Mutating a minibinder against a DNA adenine methyltransferase

The target was a DNA N-6-adenine-methyltransferase from Bacilli, or possibly one domain of it: MVNQALLSSNRDDWETPWDLFNELDARYHFTLDVCAIWWNAKLDEYFDEHQDGLSQAWSGRCWMNPPYGREIGKWVKKAHDEALVLHNCELVVCLLPARTDTKWFHRYVWDKHTKRPRPGVDVEFLEGRVKFLDLDGNPTNSAPFPSMIVVFQEDLKADVREVTSNDD

The starting design was an 82-residue minibinder: SEELEREYKNEFLPIFIEEEKERVREWKRERGISEDEDDDDYGSGSSKYYDQYDDEYDEFRDEFYREMREKKREFEREYRQQ

Predicted complex (target, then binder):
């Protein structure tokens, strides 16, 4: 039996379910979707494939659900750089496959020496499997991979300031 | 400000991107690493992974990013003086 998730997509696009996005949006108040599909962008402000978010300066509070192919590491690097190196944006919240065996995970997300997320990074591993949306916007079968939410935010590095859990 | 962000996007960001590409390529060449992406991979194998260059890459990254962050601060200071 072939992997049904791969057959149903034929693309690396794994569109975020609205309930997950809305929960995160209530917490982070996103202003920019950096990797959208124009007909199903999650926000009024977005970069789609024609604008190419990798080549743009990001701003505000960014949502990122990138393609899950060979280029995913470039997107993770970009999010890291915009929020933590260049400080072009306040934060980036990423929905990513929980591929803890990849180089991008250990370069940008996880610090193997401290055994914690890297400075400025927060990670939430999602329980269960996400039911991503199909081209018509309907939930499909559960993904063949676990997912995680990765947040890049400078305030997580040097400030003991708490993330406000009640107002998010 | 909007003008600072526009100037940054049009003038500083392209230079940063090209400089980083050049520095990474040079860093790889000095170590005999293929100029292809050192990726990674998506291999679903669960093999234990030792990468002798991860610590060296972290040091290289920290130094480069520190330099570029300082250059960005200088870029911003020049705007405040105008």
């Amino acid at each position: 039996m072939v992997n049904q998730a791969l057959l149903s997509s034929n693309r690396d696009d794994w569109e975020t379910p609205w309930d997950l996005f809305n929960e995160l949006d209530a917490r982070y108040h996103f202003t920019l979707d950096v990797c959208a599909i124009w007909w199903n962008a999650k926000l009024d402000e977005y970069f789609d494939e024609h604008q190419d978010g990798l080549s743009q300066a990001w701003s505000g509070r960014c949502w990122m659900n990138p393609p899950y192919g060979r280029e995913i590491g470039k997107w993770v690097k970009k999010a890291h750089d915009e929020a933590l190196v260049l400080h072009n944006c306040e934060l980036v919240v990423c929905l990513l496959p929980a591929r803890t065996d990849t180089k991008w995970f250990h370069r940008y997300v996880w610090d193997k020496h401290t055994k914690r997320p890297r400075p400025g990074v927060d990670v939430e591993f999602l329980e269960g499997r996400v039911k991503f949306l199909d081209l018509d916007g309907n939930p499909t079968n559960s993904a063949p991979f676990p997912s995680m939410i990765v947040v890049f935010q400078e305030d997580l590095k040097a400030d003991v300031r708490e993330v406000t859990s009640n107002d998010d | 400000s909007e003008e600072l962000e526009r100037e940054y996007k049009n003038e500083f960001l392209p230079i940063f991107i090209e400089e980083e590409k050049e520095r990474v390529r040079e860093w790889k060449r000095e170590r005999g690493i293929s100029e292809d992406e050192d990726d990674d991979d998506y291999g679903s194998g669960s093999s234990k992974y030792y990468d002798q260059y991860d610590d060296e890459y972290d040091e290289f990254r920290d130094e480069f990013y520190r330099e570029m962050r300082e250059k960005k601060r200088e870029f911003e200071r020049e705007y405040r003086q105008q």

The site had a hydrophobic patch at target Val85 and Leu86, bordered by loop residues Gln56, Ala57 and Asn88, and a basic region formed by target Lys103, Arg107, Lys112 and Arg118. The binder met these with two helices and their connecting loop. Structures and binding effects were all judged from computed models of the complex, not from measurements. Each candidate was made by mutating the working design, meaning the best binder so far.

1. D38S removed the charge of binder Asp38, a loop residue that formed a salt bridge with target Arg107. As a variant of the working design, it was predicted to be an equally effective binder, and it was not kept. Ser38 only grazed target Lys103, which suggested that the original bridge had contributed little.

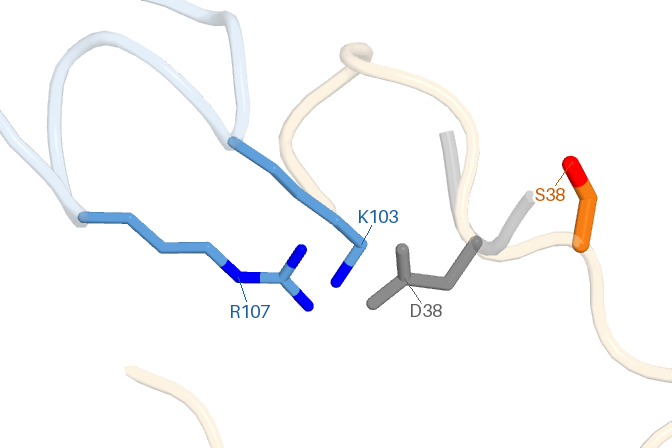
D38S is shown with the old side chain in gray, the new one in orange, and target Lys103 and Arg107 in blue. These views use one predicted model apiece and draw its polar contacts as dashes; only those that persist from model to model count as bonds in the text.

2. K9L, E20K and D54W were tried together. In the binder's first helix, Lys9 hydrogen-bonded to target Gln56 and rested on Ala57, while Glu20 paired with target Lys77. Asp54, in the second helix, paired with target Lys112. The variant probably bound less strongly, according to the prediction, and was dropped. It could not be placed reliably on the target. A lysine facing target Lys77 may have been repelled, but that mutation was not isolated.

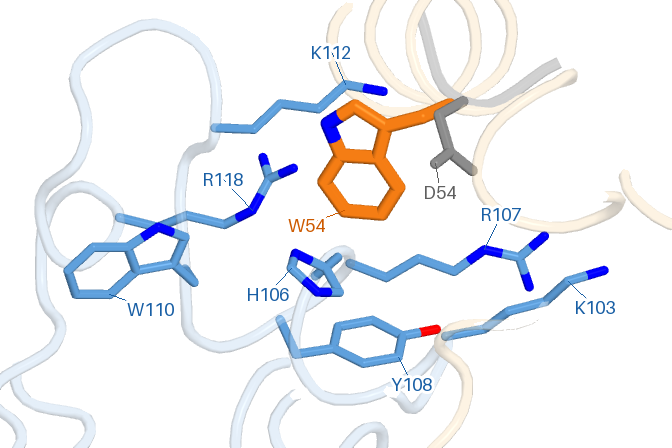
D54W is overlaid on the earlier pose, with target residues including Arg107, Trp110 and Lys112.

3. F12Y, D41Y and Y42F changed one first-helix and two loop positions. Binder Phe12 and Tyr42 brushed target Leu86 and Arg99 respectively, and Asp41 had no consistent partner. The computed call was worse, so the working design stood. No dependable binding arrangement emerged, and the sparse original contacts did not explain why.

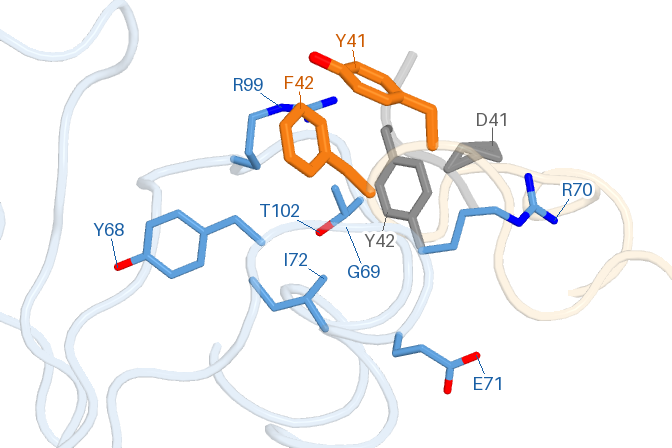
Y42F and D41Y are overlaid on the earlier pose, with target residues including Tyr68, Arg99 and Thr102.

4. D51E and D54G altered the second helix, where Asp51 formed a salt bridge with target Lys103 and Asp54 with target Lys112. This candidate was modelled as an equally effective binder and was not adopted. It sat differently on the target, with neither new residue in lasting contact. The new placement may have compensated for the lost bridges.

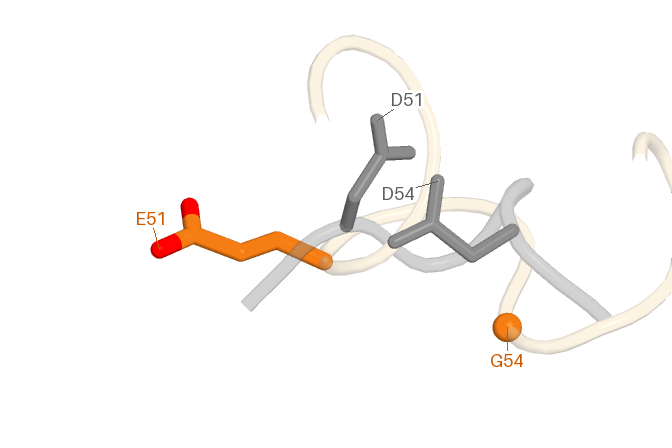
D54G and D51E are shown with the old binder superimposed on the new pose.

5. K9N shortened and neutralized the first-helix lysine that touched target Gln56 and Ala57. The variant was predicted to bind far more strongly and became the working design. Asn9 lay against target Asn88 and hydrogen-bonded to it, taking over from binder Tyr8. Binder Asn10 gained a hydrogen bond to the backbone of target Ala57, and binder Phe12 settled against target Leu86. A short amide, able to donate and accept hydrogen bonds, likely let this end of the helix seat better.

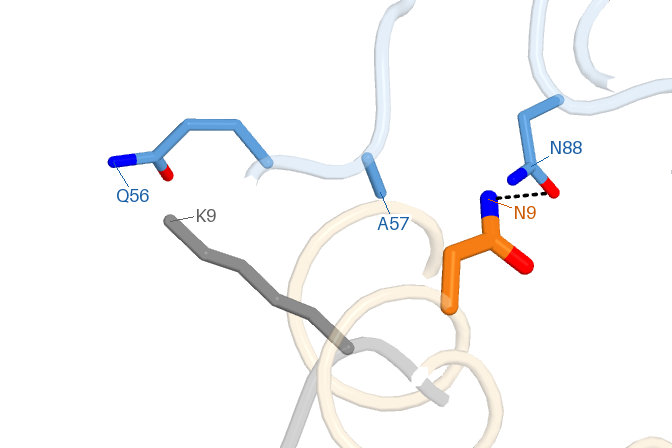
K9N is shown with target Gln56, Ala57 and Asn88.

6. N10Q lengthened the amide bonded to the backbone of target Ala57, and D40F replaced a loop aspartate that paired with target Arg107. The predicted call was better, and both mutations were carried forward. Gln10 kept the hydrogen bond and added packing against target Ala57, while Phe40 hydrogen-bonded to target Arg107 through its own backbone. Glutamine's extra reach may have helped, though neither mutation was tested alone.

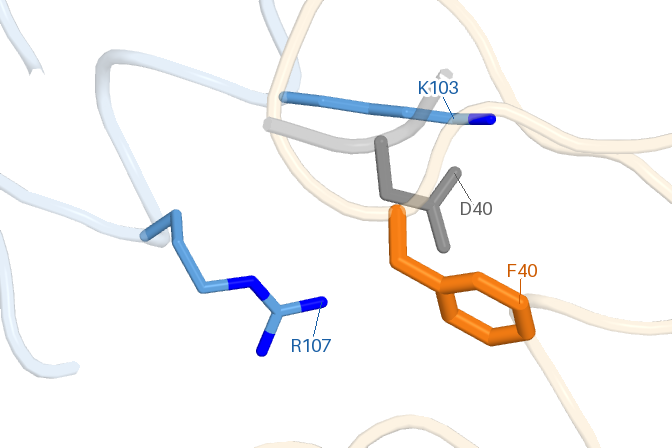
D40F is shown with target Lys103 and Arg107.

7. D58E extended a second-helix acid that bridged to target Arg107 and Arg118. The result was expected to bind as effectively as the working design, which stayed unchanged. Glu58 retained only the bridge to target Arg118, so the exact pairing appeared to matter little here.

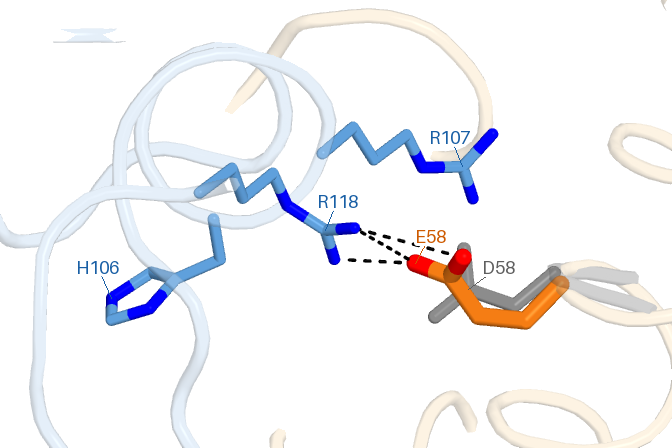
D58E is shown with target His106, Arg107 and Arg118.

8. D62L put a hydrophobic residue in place of a second-helix aspartate with no regular target contact. In the model, the variant probably bound as strongly, and it was set aside. Leu62 found no partner either, a likely reason for the neutral result. Elsewhere, target Lys103 gained a salt bridge with binder Glu37 and lost its packing with binder Tyr50.

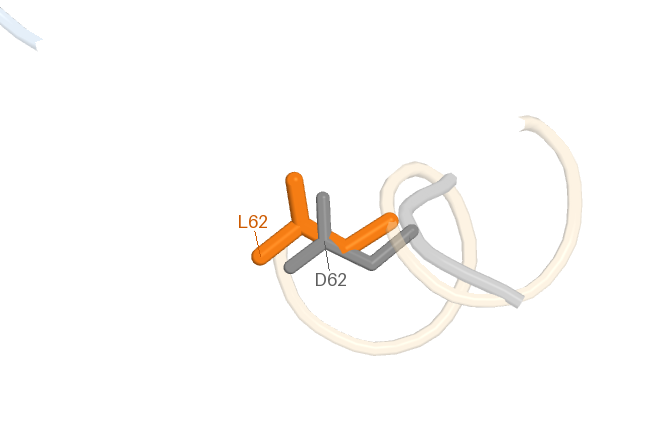
D62L is shown with no target residue close enough to draw.

9. R6Q, F40Q and K72V spanned both helices and the loop. Arg6 had skimmed target Ser59, the Phe40 backbone had bonded to target Arg107, and Lys72 had hydrogen-bonded to target Asn88 and the Leu86 backbone. The computed call was far worse, and the candidate was discarded. Neither glutamine held a contact, and Val72 merely rested against target Leu86. Binder Gln10, Tyr50 and Asp54 also lost interactions. Valine's inability to make lysine's side-chain hydrogen bonds was one plausible cause among several.

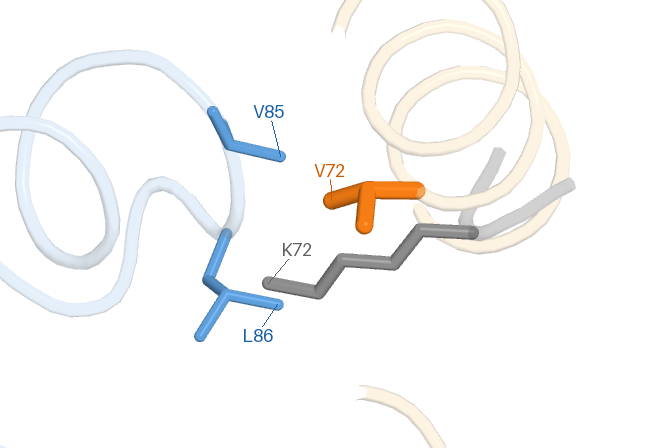
K72V is shown with target Val85 and Leu86, the old binder superimposed on the new pose.

10. N9K, F40Y and R69Q came next. Asn9 had engaged target Asn88, and the Phe40 backbone target Arg107. In the second helix, Arg69 had hydrogen-bonded to the backbone of target Leu84 and lain against Val85. The variant was predicted to be a far weaker binder and was rejected. Its position was too uncertain to assign contacts. Undoing the favorable K9N mutation likely accounted for at least part of the loss.

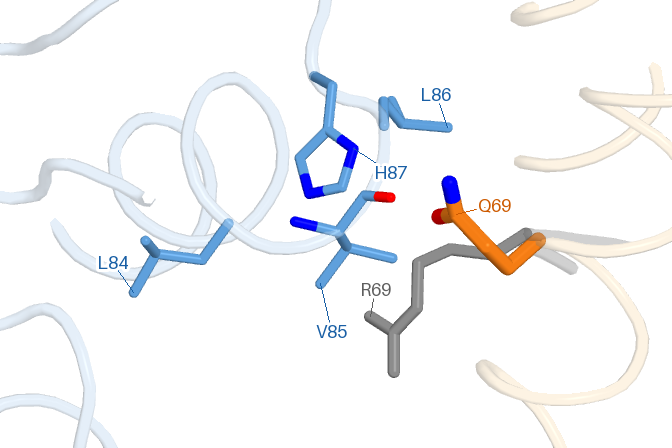
R69Q is overlaid on the earlier pose, with target Leu84, Val85, Leu86 and His87.

11. R61L replaced a second-helix arginine that leaned on target Arg107 and bonded to its backbone, but sat near the positive charges of target Arg107 and Arg118. The variant was computed to bind about as strongly and was not retained. Leu61 preserved the packing, while binder Tyr50 and Asp54 lost contacts. Relief from repulsion may have balanced the lost interactions.

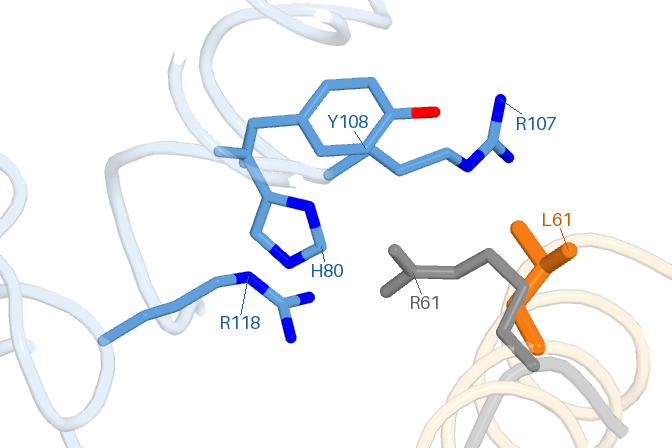
R61L is shown with target His80, Arg107, Tyr108 and Arg118.

12. L13F, E20D and D55V changed both helices. Leu13 had packed against target Gln56 and Ala57, Glu20 had paired with target Lys77, and Asp55 had hydrogen-bonded to target His113. The predicted call was far worse, leaving the working design in place. No trustworthy pose was found. Extra bulk, a shorter acid or a missing polar group could each have contributed.

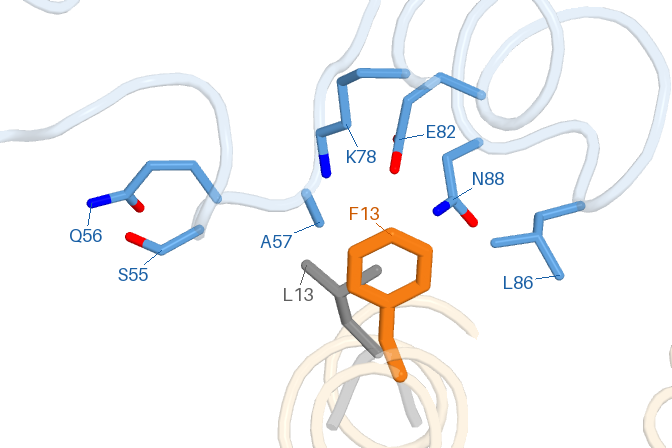
L13F is shown with target residues including Gln56, Ala57 and Leu86.

13. Y8M, D54N and D58E were combined. Binder Tyr8 no longer had a stable contact, Asp54 paired with target Arg107 and Lys112, and Asp58 with target Arg107 and Arg118. This variant was predicted to be a stronger binder and became the working design. Met8 stayed unengaged, Asn54 hydrogen-bonded to target Arg107, and Glu58 lay along that arginine while keeping its predecessor's bridges. Binder Asp41 also paired with target Arg107, although binder Asp55 and Arg61 lost hydrogen bonds. Since D58E alone had been neutral, the gain seemed to need at least one companion mutation, perhaps through rearrangement around target Arg107.

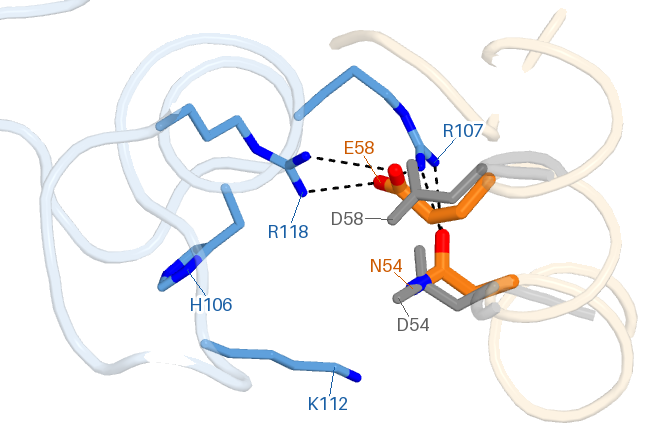
D58E and D54N are shown with target His106, Arg107, Lys112 and Arg118.

14. Y65N exchanged a second-helix aromatic ring, which lay against target His80 and Val85, for a small amide. The variant was expected to bind far less strongly and was dropped. The binder shifted, Asn65 met target Pro146 instead, and the binder's loop lost bonds to target Lys103, Trp104 and Arg107. The ring had probably anchored the whole arrangement by covering nonpolar surface that asparagine could not.

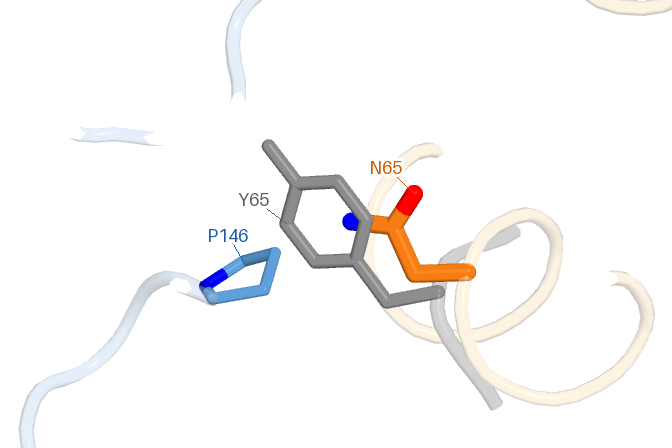
Y65N is shown with target Pro146, the old binder superimposed on the new pose.

15. E20R reversed the charge of the glutamate paired with target Lys77 and close to target Asp81, while S44N enlarged a loop serine resting on target Thr102. The computed call was far worse, and neither was kept. The model gave no reliable placement. Repulsion from target Lys77 or crowding at the loop may have been responsible.

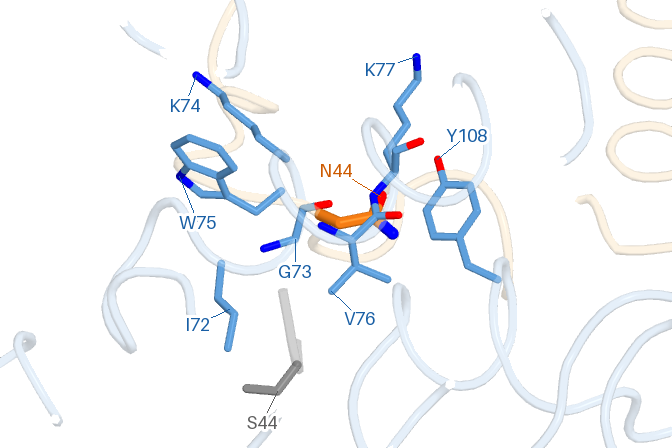
S44N is overlaid on the earlier pose, with target residues including Gly73, Lys77 and Tyr108.

The best design overall was candidate 13, which carried Y8M, K9N, N10Q, D40F, D54N and D58E and was predicted to bind far better than the start, with a confidently modelled interface: SEELEREMNQEFLPIFIEEEKERVREWKRERGISEDEDDFDYGSGSSKYYDQYNDEYEEFRDEFYREMREKKREFEREYRQQ

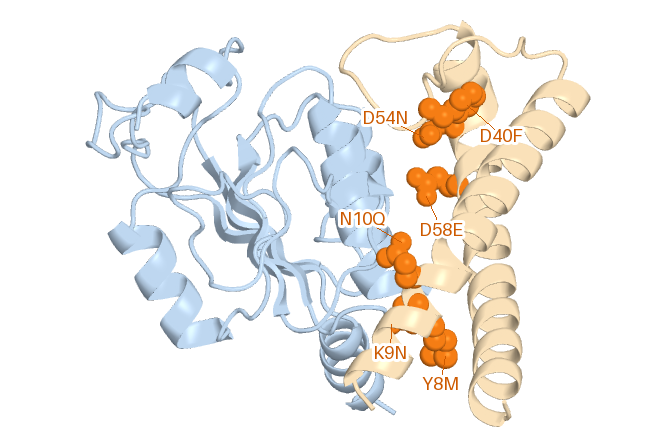
The final complex is shown with the target in pale blue, the binder in pale orange, and side chains that differ from the start as orange spheres.

Along the target's Ala57 and Asn88 loops, the predictions favored amides, most clearly binder Asn9, accompanied by Gln10. Over the hydrophobic patch they favored aromatic rings: binder Tyr65 had the most direct support, with Phe12 and Phe16 also covering the surface. Long hydrogen-bond donors, binder Arg69 and Lys72, reached the target backbone at the patch's edge. Around target Arg107 and Arg118, the preferred design placed acidic and polar groups, binder Asp41, Asn54 and Glu58, while its loop backbone bonded to target Lys103, Trp104 and Arg107.

The predictions argued against lysine at binder position 9 and a small polar residue at position 65. They also favored keeping binder Glu20 opposite target Lys77, since every candidate that changed it fared worse, though always with other mutations present. The same caveat applied to replacing binder Leu13, Arg69 or Lys72. Removing the charge at binder position 38, 61 or 62 made little predicted difference.